# Tuning a nanobody against a DUF6985 protein

The starting design is a 120-residue nanobody that meets its target, a DUF6985 domain-containing protein from Bacteroidota, with all three CDR loops and part of its framework. Every structure and binding outcome here is computed, not measured.

Target sequence: MTKEEIISKGIFIEDRFNVNYSEFKIELYLDFFRTNNEILFSNLTSLDSEPQMTVLTEIVNELISFDKKNEEWIKDKSWEHFKICVKNTSYGMVDDDGFENEKEANIAHFKIYNKEDSYNALKLKLIMVDLDFTEFRYINLIFKCPWDEEHGIWIGVKNGILESVN

Starting nanobody: QVQLVESGGGLVQPGGSLRLSCAASGFPFKFFRLSWVRQAPGEGFEWVSSISKNGRTNDGDSAKGRFTTSRDDAKNTLYLQMSNLQPEDTGVYYCATRYYDVNLGFEDSWGQGTQVTVSS

This is the structural model for those sequences.
């Protein structure tokens, strides 16, 4: 997509706390997610800011190009996050169905036995981008998941490479 | 519960300095931009400054050259170092953020504010 096409599809939202900043919100169908997704660009100073609009355009086209490599990273990180949560969190399920420990009870409760199961349980809620930084692309993918309903999973992708998980 | 608690306000003479702190809890502080906003008596809110998650600051016209904003993500604390204070800087200073909650969507949070009074 061109810069002009992206601008025509989005909306400009004034920032309540900083009159020199705005948010730019666009809803796009992304083949990777098989749905329309809300993408929020924060800290936009102007639609004429060439550094910000260049990185914004690059990020939109990166999201359009997501493929199996990106899917594998998300699967791996969802599985790692699930394993950490069920190992380290008491959900109070130990004696349900005769399990001996919290980890076994938690796994049986969620019915998540491998990385594919963990990935299939994710629901994308928001794609968030901070335009204060224009030297690289940084995308936050924010998912809801059953094993951490309060926070979900936040996956950071920097220049097309997995950078962080919450 | 999301909480933002400002402190460090007080009475100073013109030309004086103050350091404000904002202790944050209940949300993932390191992922979000934080802002200082002030309100003089009988006036609207004025944006003072913002600091991004990567530590880059953006200052309002009233703050440029006099105020320095910083953050300590290990302590979940936002700071405002004010210098060369003038009577027009008198007001209540708020710490504010707009954060995303996976269940509620976008939420705005404000502290209760700390009073800064610049007077002889």
């Amino acid at each position: 997509m061109t810069k002009e096409e992206i601008i025509s599809k989005g909306i400009f939202i004034e920032d309540r706390f900083n009159v020199n900043y705005s948010e730019f919100k666009i809803e796009l169908y992304l083949d990777f997610f098989r749905t329309n997704n809300e993408i929020l660009f924060s800290n936009l100073t102007s639609l004429d800011s060439e550094p910000q609009m260049t990185v914004l355009t690059e990020i939109v086209n990166e999201l359009i190009s997501f493929d199996k490599k990106n899917e594998e990273w998300i699967k791996d990180k969802s599985w790692e996050h699930f394993k950490i949560c069920v190992k380290n969190t008491s959900y109070g399920m130990v004696d349900d169905d005769g399990f001996e420990n919290e980890k076994e009870a938690n796994i049986a409760h969620f019915k998540i036995y491998n990385k594919e199961d963990s990935y299939n349980a994710l629901k994308l809620k928001l794609i968030m981008v901070d335009l204060d930084f224009t030297e690289f692309r940084y995308i936050n993918l924010i998912f809801k998941c059953p094993w951490d309903e309060e926070h979900g999973i936040w996956i950071g992708v920097k220049n097309g490479i997995l950078e962080s998980v919450n | 519960q999301v909480q933002l608690v400002e402190s460090g306000g007080g009475l100073v003479q013109p030309g004086g300095s103050l350091r404000l702190s904002c202790a944050a809890s209940g949300f993932p502080f390191k992922f979000f931009r934080l802002s200082w906003v002030r309100q003089a008596p009988g006036e609207g809110f004025e944006w003072v400054s913002s600091i991004s998650k990567n530590g880059r600051t953006n200052d309002g016209d009233s703050a440029k050259g006099r105020f320095t904003t910083s953050r300590d993500d290990a302590k979940n604390t936002l700071y405002l170092q004010m210098s060369n204070l003038q009577p027009e800087d008198t007001g209540v200073y708020y710490c504010a953020t707009r954060y995303y909650d996976v269940n509620l969507g976008f939420e705005d949070s404000w502290g209760q504010g700390t009073q800064v009074t610049v007077s002889s």

Numbering runs sequentially along each chain, not by an antibody scheme. CDR1 rests on target W154 and reaches D15 and N43. CDR2 sits against the target loop around D132 and F133. CDR3 covers the target strands bearing L40, L126 and I142, and joins the framework in enclosing target F17. Mutations always refer to the nanobody, and the starting design is the first lead.

## CDR2 and its surroundings

The first candidate is N58E. N58 packs on target Y21 and hydrogen-bonds to it. Relative to the current lead, N58E is predicted to bind about the same, so it is set aside. The glutamate finds no steady partner, and the salt bridge from binder R56 to target E135 also goes. The contacts do not explain why these losses cost so little.

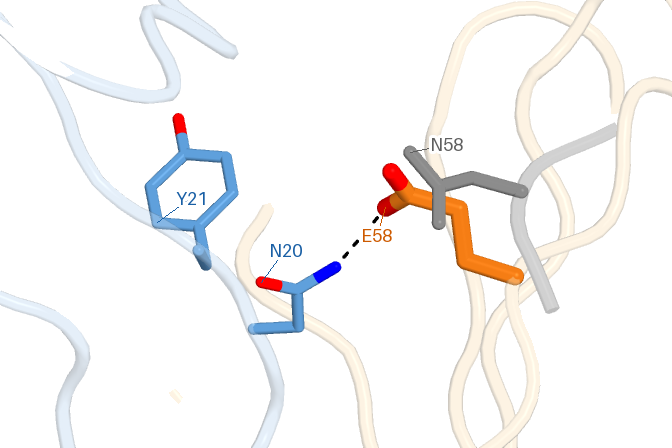
N58E beside target N20 and Y21, with the old side chain gray, the new one orange and target residues blue. Dashes in these pictures mark polar contacts in a single prediction; only those that persist from model to model count as bonds in the text.

Next comes K53M/N54F/D108E. K53 lies on target Y138 and N54 on F133, while D108 pairs with target R16 and touches F17. This variant behaves as an improved binder in the prediction and becomes the lead. M53 stays on Y138, and its backbone hydrogen-bonds to target D130. F54 spreads across target F133, F136 and Y138, and E108 keeps the aspartate's partners. Covering that aromatic cluster plausibly helps, though no mutation is tested alone.

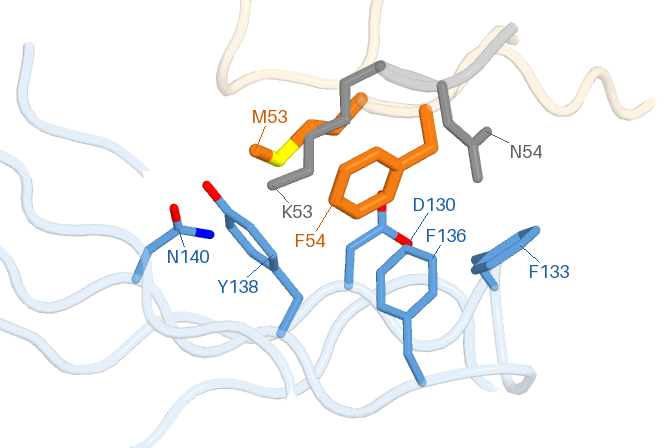
K53M and N54F with target D130, F133, F136, Y138 and N140.

R33P/R56P/N58F changes three polar residues. R33 forms a salt bridge with target D15 and a hydrogen bond to N43, R56 bonds to the backbone of target D132, and N58 lies on Y21. The combination is expected to make a looser binder and is dropped. P33 has no steady contact, P56 rests on target F133, and F58 on Y21 and D132. Binder W47 and A96 also leave target F17, and E108 loses its salt bridge. Prolines cannot donate hydrogen bonds and may distort the loops, but the blame cannot be divided.

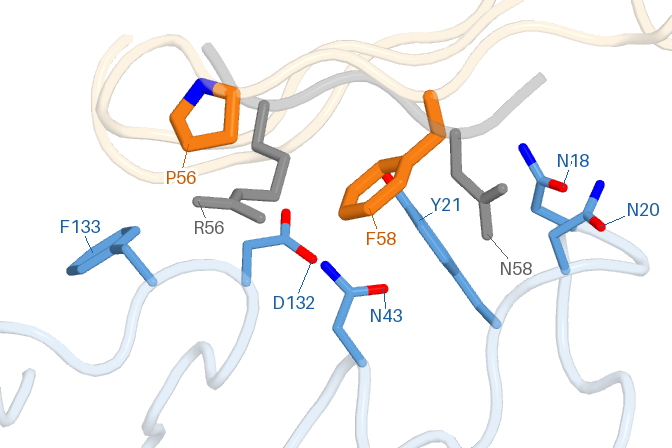
N58F and R56P near target Y21, N43, D132 and F133.

## CDR3 and the neighboring loops

Y100M replaces a tyrosine that packs on target K125, L126 and I142. It is a predicted loss for binding, and Y100 stays. Methionine keeps K125 and L126 and reaches target M128 and W154, but gives up I142. A flat, rigid ring may fit these strands better than a flexible chain does.

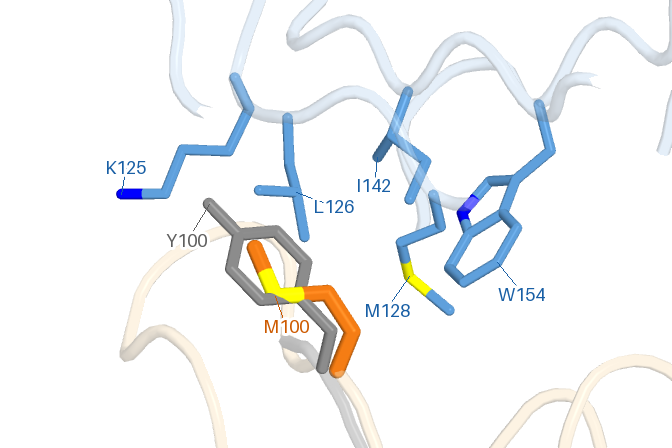
Y100M among target K125, L126, M128, I142 and W154.

R56K/R98D alters the arginine bonded to the backbone of target D132 and the one paired with target E23. Against the current lead, it is computed to bind about equally well and is not kept. K56 touches D132 without the hydrogen bond. D98 switches to target R16 for its salt bridge and packs on F17. With both an acid and a base nearby, position 98 seems able to carry either charge.

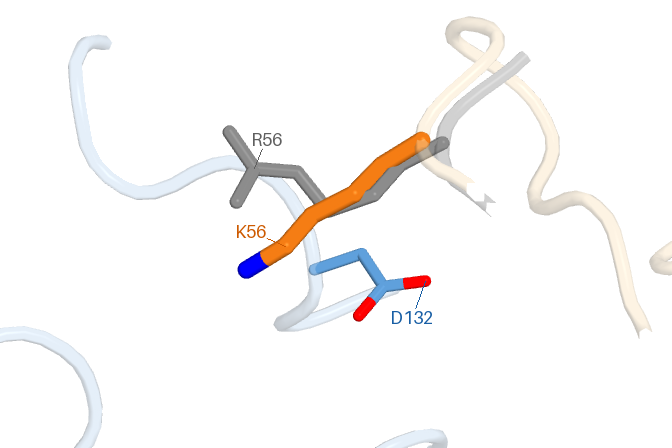
R56K beside target D132.

In P28F/N103H, the proline being replaced touches target W154, and the asparagine hydrogen-bonds to target K144 and the backbone of E149. The variant behaves in the model as the lead's equivalent, so the lead stands. F28 adds target H151 and N166, while H103 keeps the E149 bond but loses K144. Gain and loss may cancel, or both may be minor.

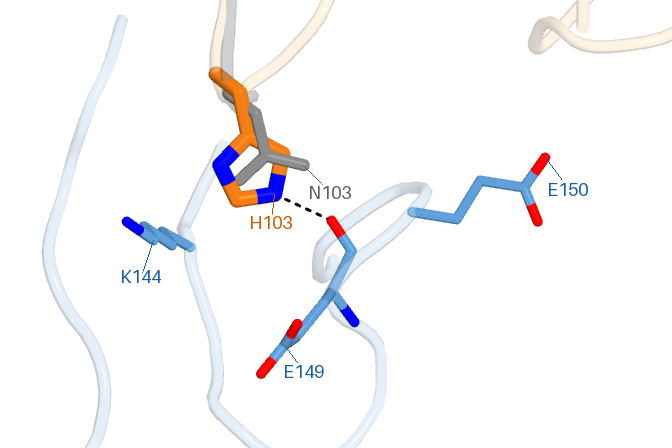
N103H near target K144, E149 and E150.

T97L/R98F/N103K revisits two of these sites. T97 only grazes target F17, R98 pairs with E23, and N103 bonds to K144 and E149. Together the mutations are predicted to loosen binding, and none is carried forward. F98 packs on F17, L97 and K103 find no steady partner, and the nanobody shifts on the target, losing contacts at binder F32, R33 and W47. The earlier variants at 98 and 103 retained a polar link at each site, so losing both may matter, although T97L could also contribute.

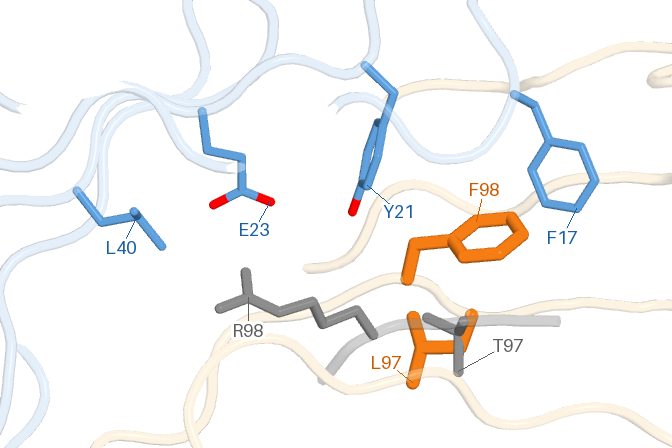
R98F and T97L near target F17, Y21, E23 and L40.

## The W154 face and the D132 loop

F32R replaces a CDR1 ring that lies on target M128 and W154. It is a computed loss for binding, and F32 remains. Arginine makes no steady contact, and binder P28 also comes off W154. A long, charged chain appears poorly suited to this hydrophobic surface.

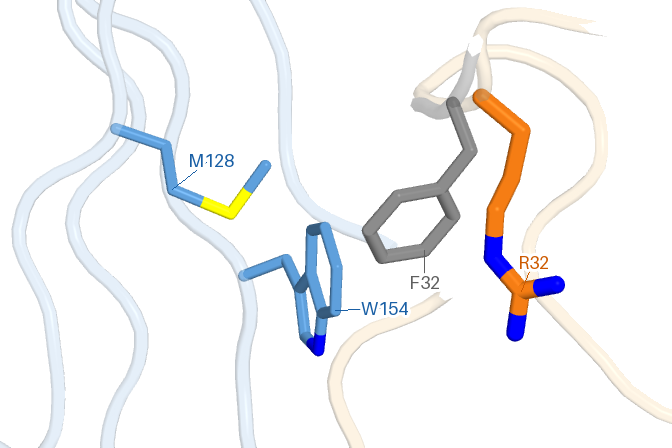
F32R beside target M128 and W154.

P28L/N58Q changes the proline on target W154 and the asparagine on target Y21. It is predicted to bind better than the current lead and takes its place. L28 touches target H151 as well as W154. Q58 stays on Y21 and hydrogen-bonds to target D132. Glutamine is longer than asparagine and, unlike glutamate, can donate a hydrogen bond to an acid. Either mutation could account for the gain.

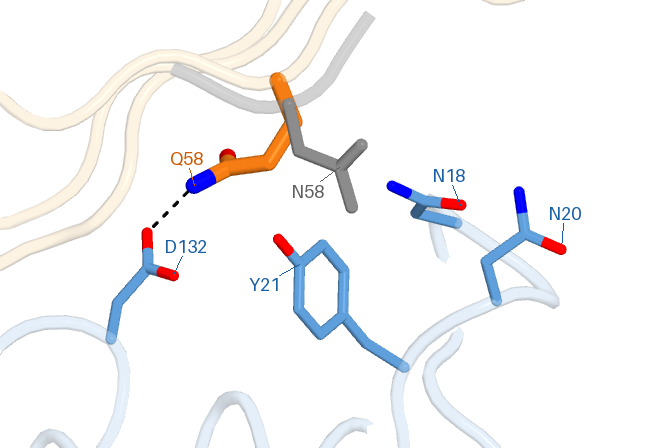
N58Q with target N18, N20, Y21 and D132.

G26D/S52V follows. G26 just brushes target H151, and S52 hydrogen-bonds to target D132. The variant is predicted to behave much like the lead and is left behind. D26 remains peripheral. V52 touches D132 without the bond, binder R56 gains a salt bridge to D132, and E108 slips off target F17. The new bridge may offset the missing hydroxyl.

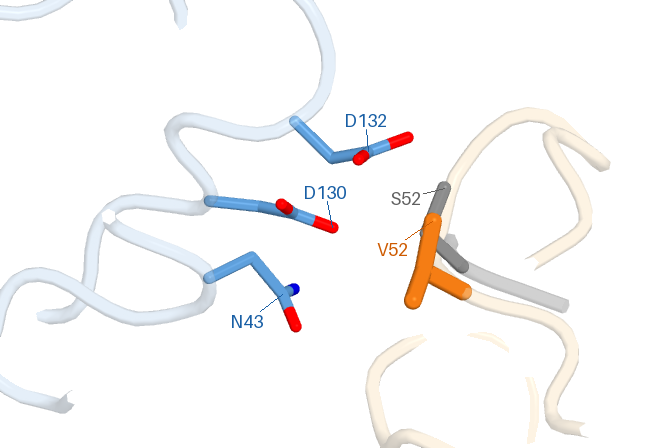
S52V near target N43, D130 and D132.

F32H returns to the phenylalanine on target M128 and W154. It is expected to make a tighter binder and becomes the new lead. Histidine keeps W154 and lets go of M128, so added contact does not explain the gain. Alongside F32R, this suggests that a ring against W154 matters more than touching M128.

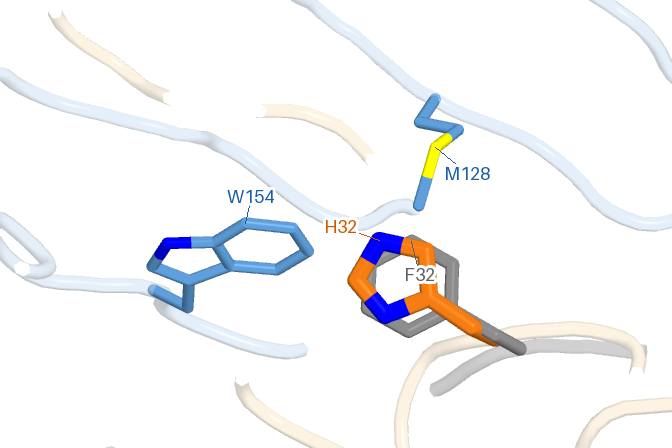
F32H beside target M128 and W154.

## Around the CDR1 and CDR2 turns

G55S adds a side chain where glycine only skims target F133. It is predicted to be binding-neutral and is not adopted. Serine has no steady contact. Nearby, binder S52 gains hydrogen bonds to target N43 and D130, while R56 loses its bond to the D132 backbone, perhaps an even trade.

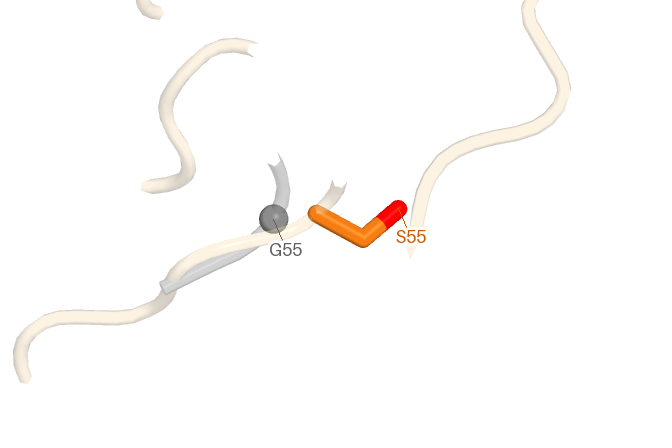
G55S, with no target residue close enough to be drawn.

G26P/F54I/F106N spans all three loops. G26 sits at the fringe of target E150 and H151, F54 covers F133, F136 and Y138, and F106 lies on L40, L126 and M128. Relative to the current lead, this candidate is predicted to bind worse, and it is discarded. P26 has no steady contact, I54 retains only F133, and N106 scarcely reaches target E38 and L40. Uncovering both hydrophobic patches is a plausible cause, though the mutations are not separated.

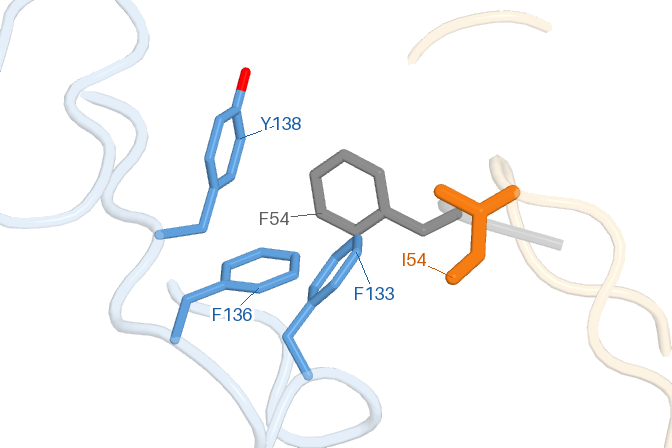
F54I against target F133, F136 and Y138.

R33T shortens the residue that pairs with target D15 and hydrogen-bonds to N43. It behaves as an improved binder in the model and is carried forward. Threonine keeps the N43 bond without the salt bridge, and binder Q58 moves its hydrogen bond from target D132 to Y21. The D15 pairing thus looks dispensable. A compact side chain may reach N43 with less loss of flexibility, whereas the proline tried earlier makes no such bond.

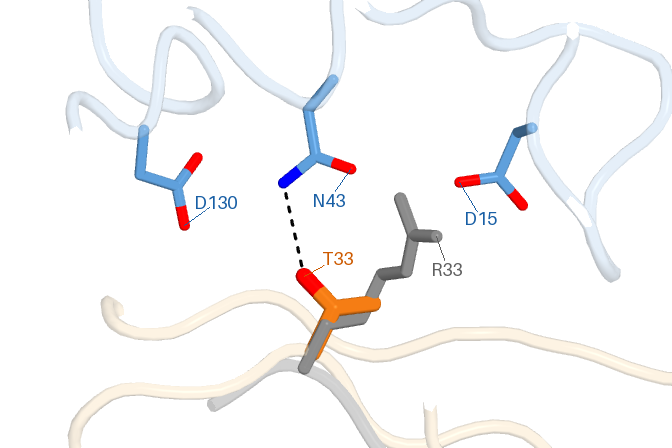
R33T near target D15, N43 and D130.

F31P replaces a ring resting on target N140, W154 and N166. It is expected to make the binder neither tighter nor looser, so F31 stays. Proline keeps W154 and picks up target V165, and binder Q58 regains its bond to D132. Contact with W154 may be enough here.

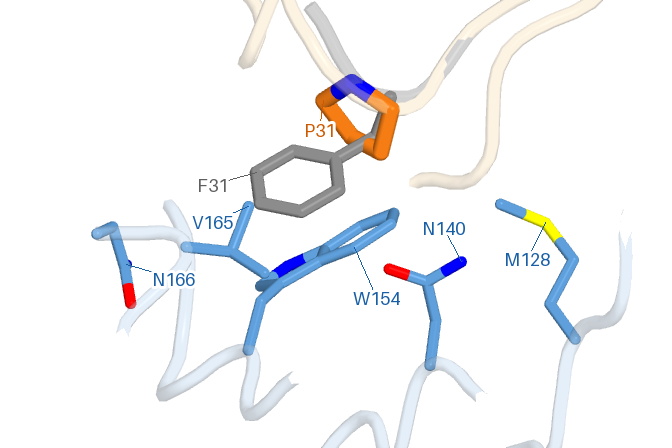
F31P among target M128, N140, W154, V165 and N166.

## The resulting interface

The best design carries P28L/F32H/R33T/K53M/N54F/N58Q/D108E. It is predicted to bind far better than the start, and its interface is modelled with confidence.

Final nanobody: QVQLVESGGGLVQPGGSLRLSCAASGFLFKFHTLSWVRQAPGEGFEWVSSISMFGRTQDGDSAKGRFTTSRDDAKNTLYLQMSNLQPEDTGVYYCATRYYDVNLGFEESWGQGTQVTVSS

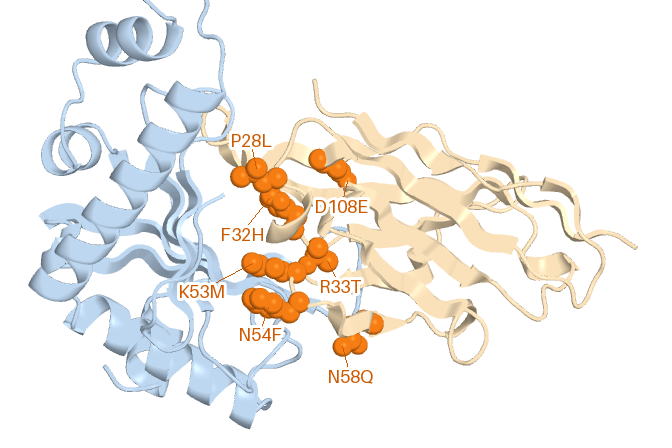
The final complex, with the target pale blue, the binder pale orange and side chains that differ from the start as orange spheres.

The predictions favor broad coverage of the target's aromatic and hydrophobic patches. Target W154 is best met by a ring at binder 32, histidine over phenylalanine, with nonpolar neighbors at 28 and 31. The F133, F136 and Y138 cluster suits F54 beside M53, and the strands around target L126 suit Y100 and F106. Binder W47, A96 and W110 enclose target F17.

Among polar contacts, the predictions favor threonine at binder 33 for target N43, glutamine at 58 for Y21 and an acid at 108 for R16. They also support a charged residue at 98 and a hydrogen-bond donor at 103 for the backbone of target E149. They disfavor arginine at 32 and methionine at 100. Less certainly, since these changes come in groups, they warn against prolines at 33 and 56, replacing the rings at 54 and 106 with smaller side chains, and giving up the polar links at 98 and 103 together.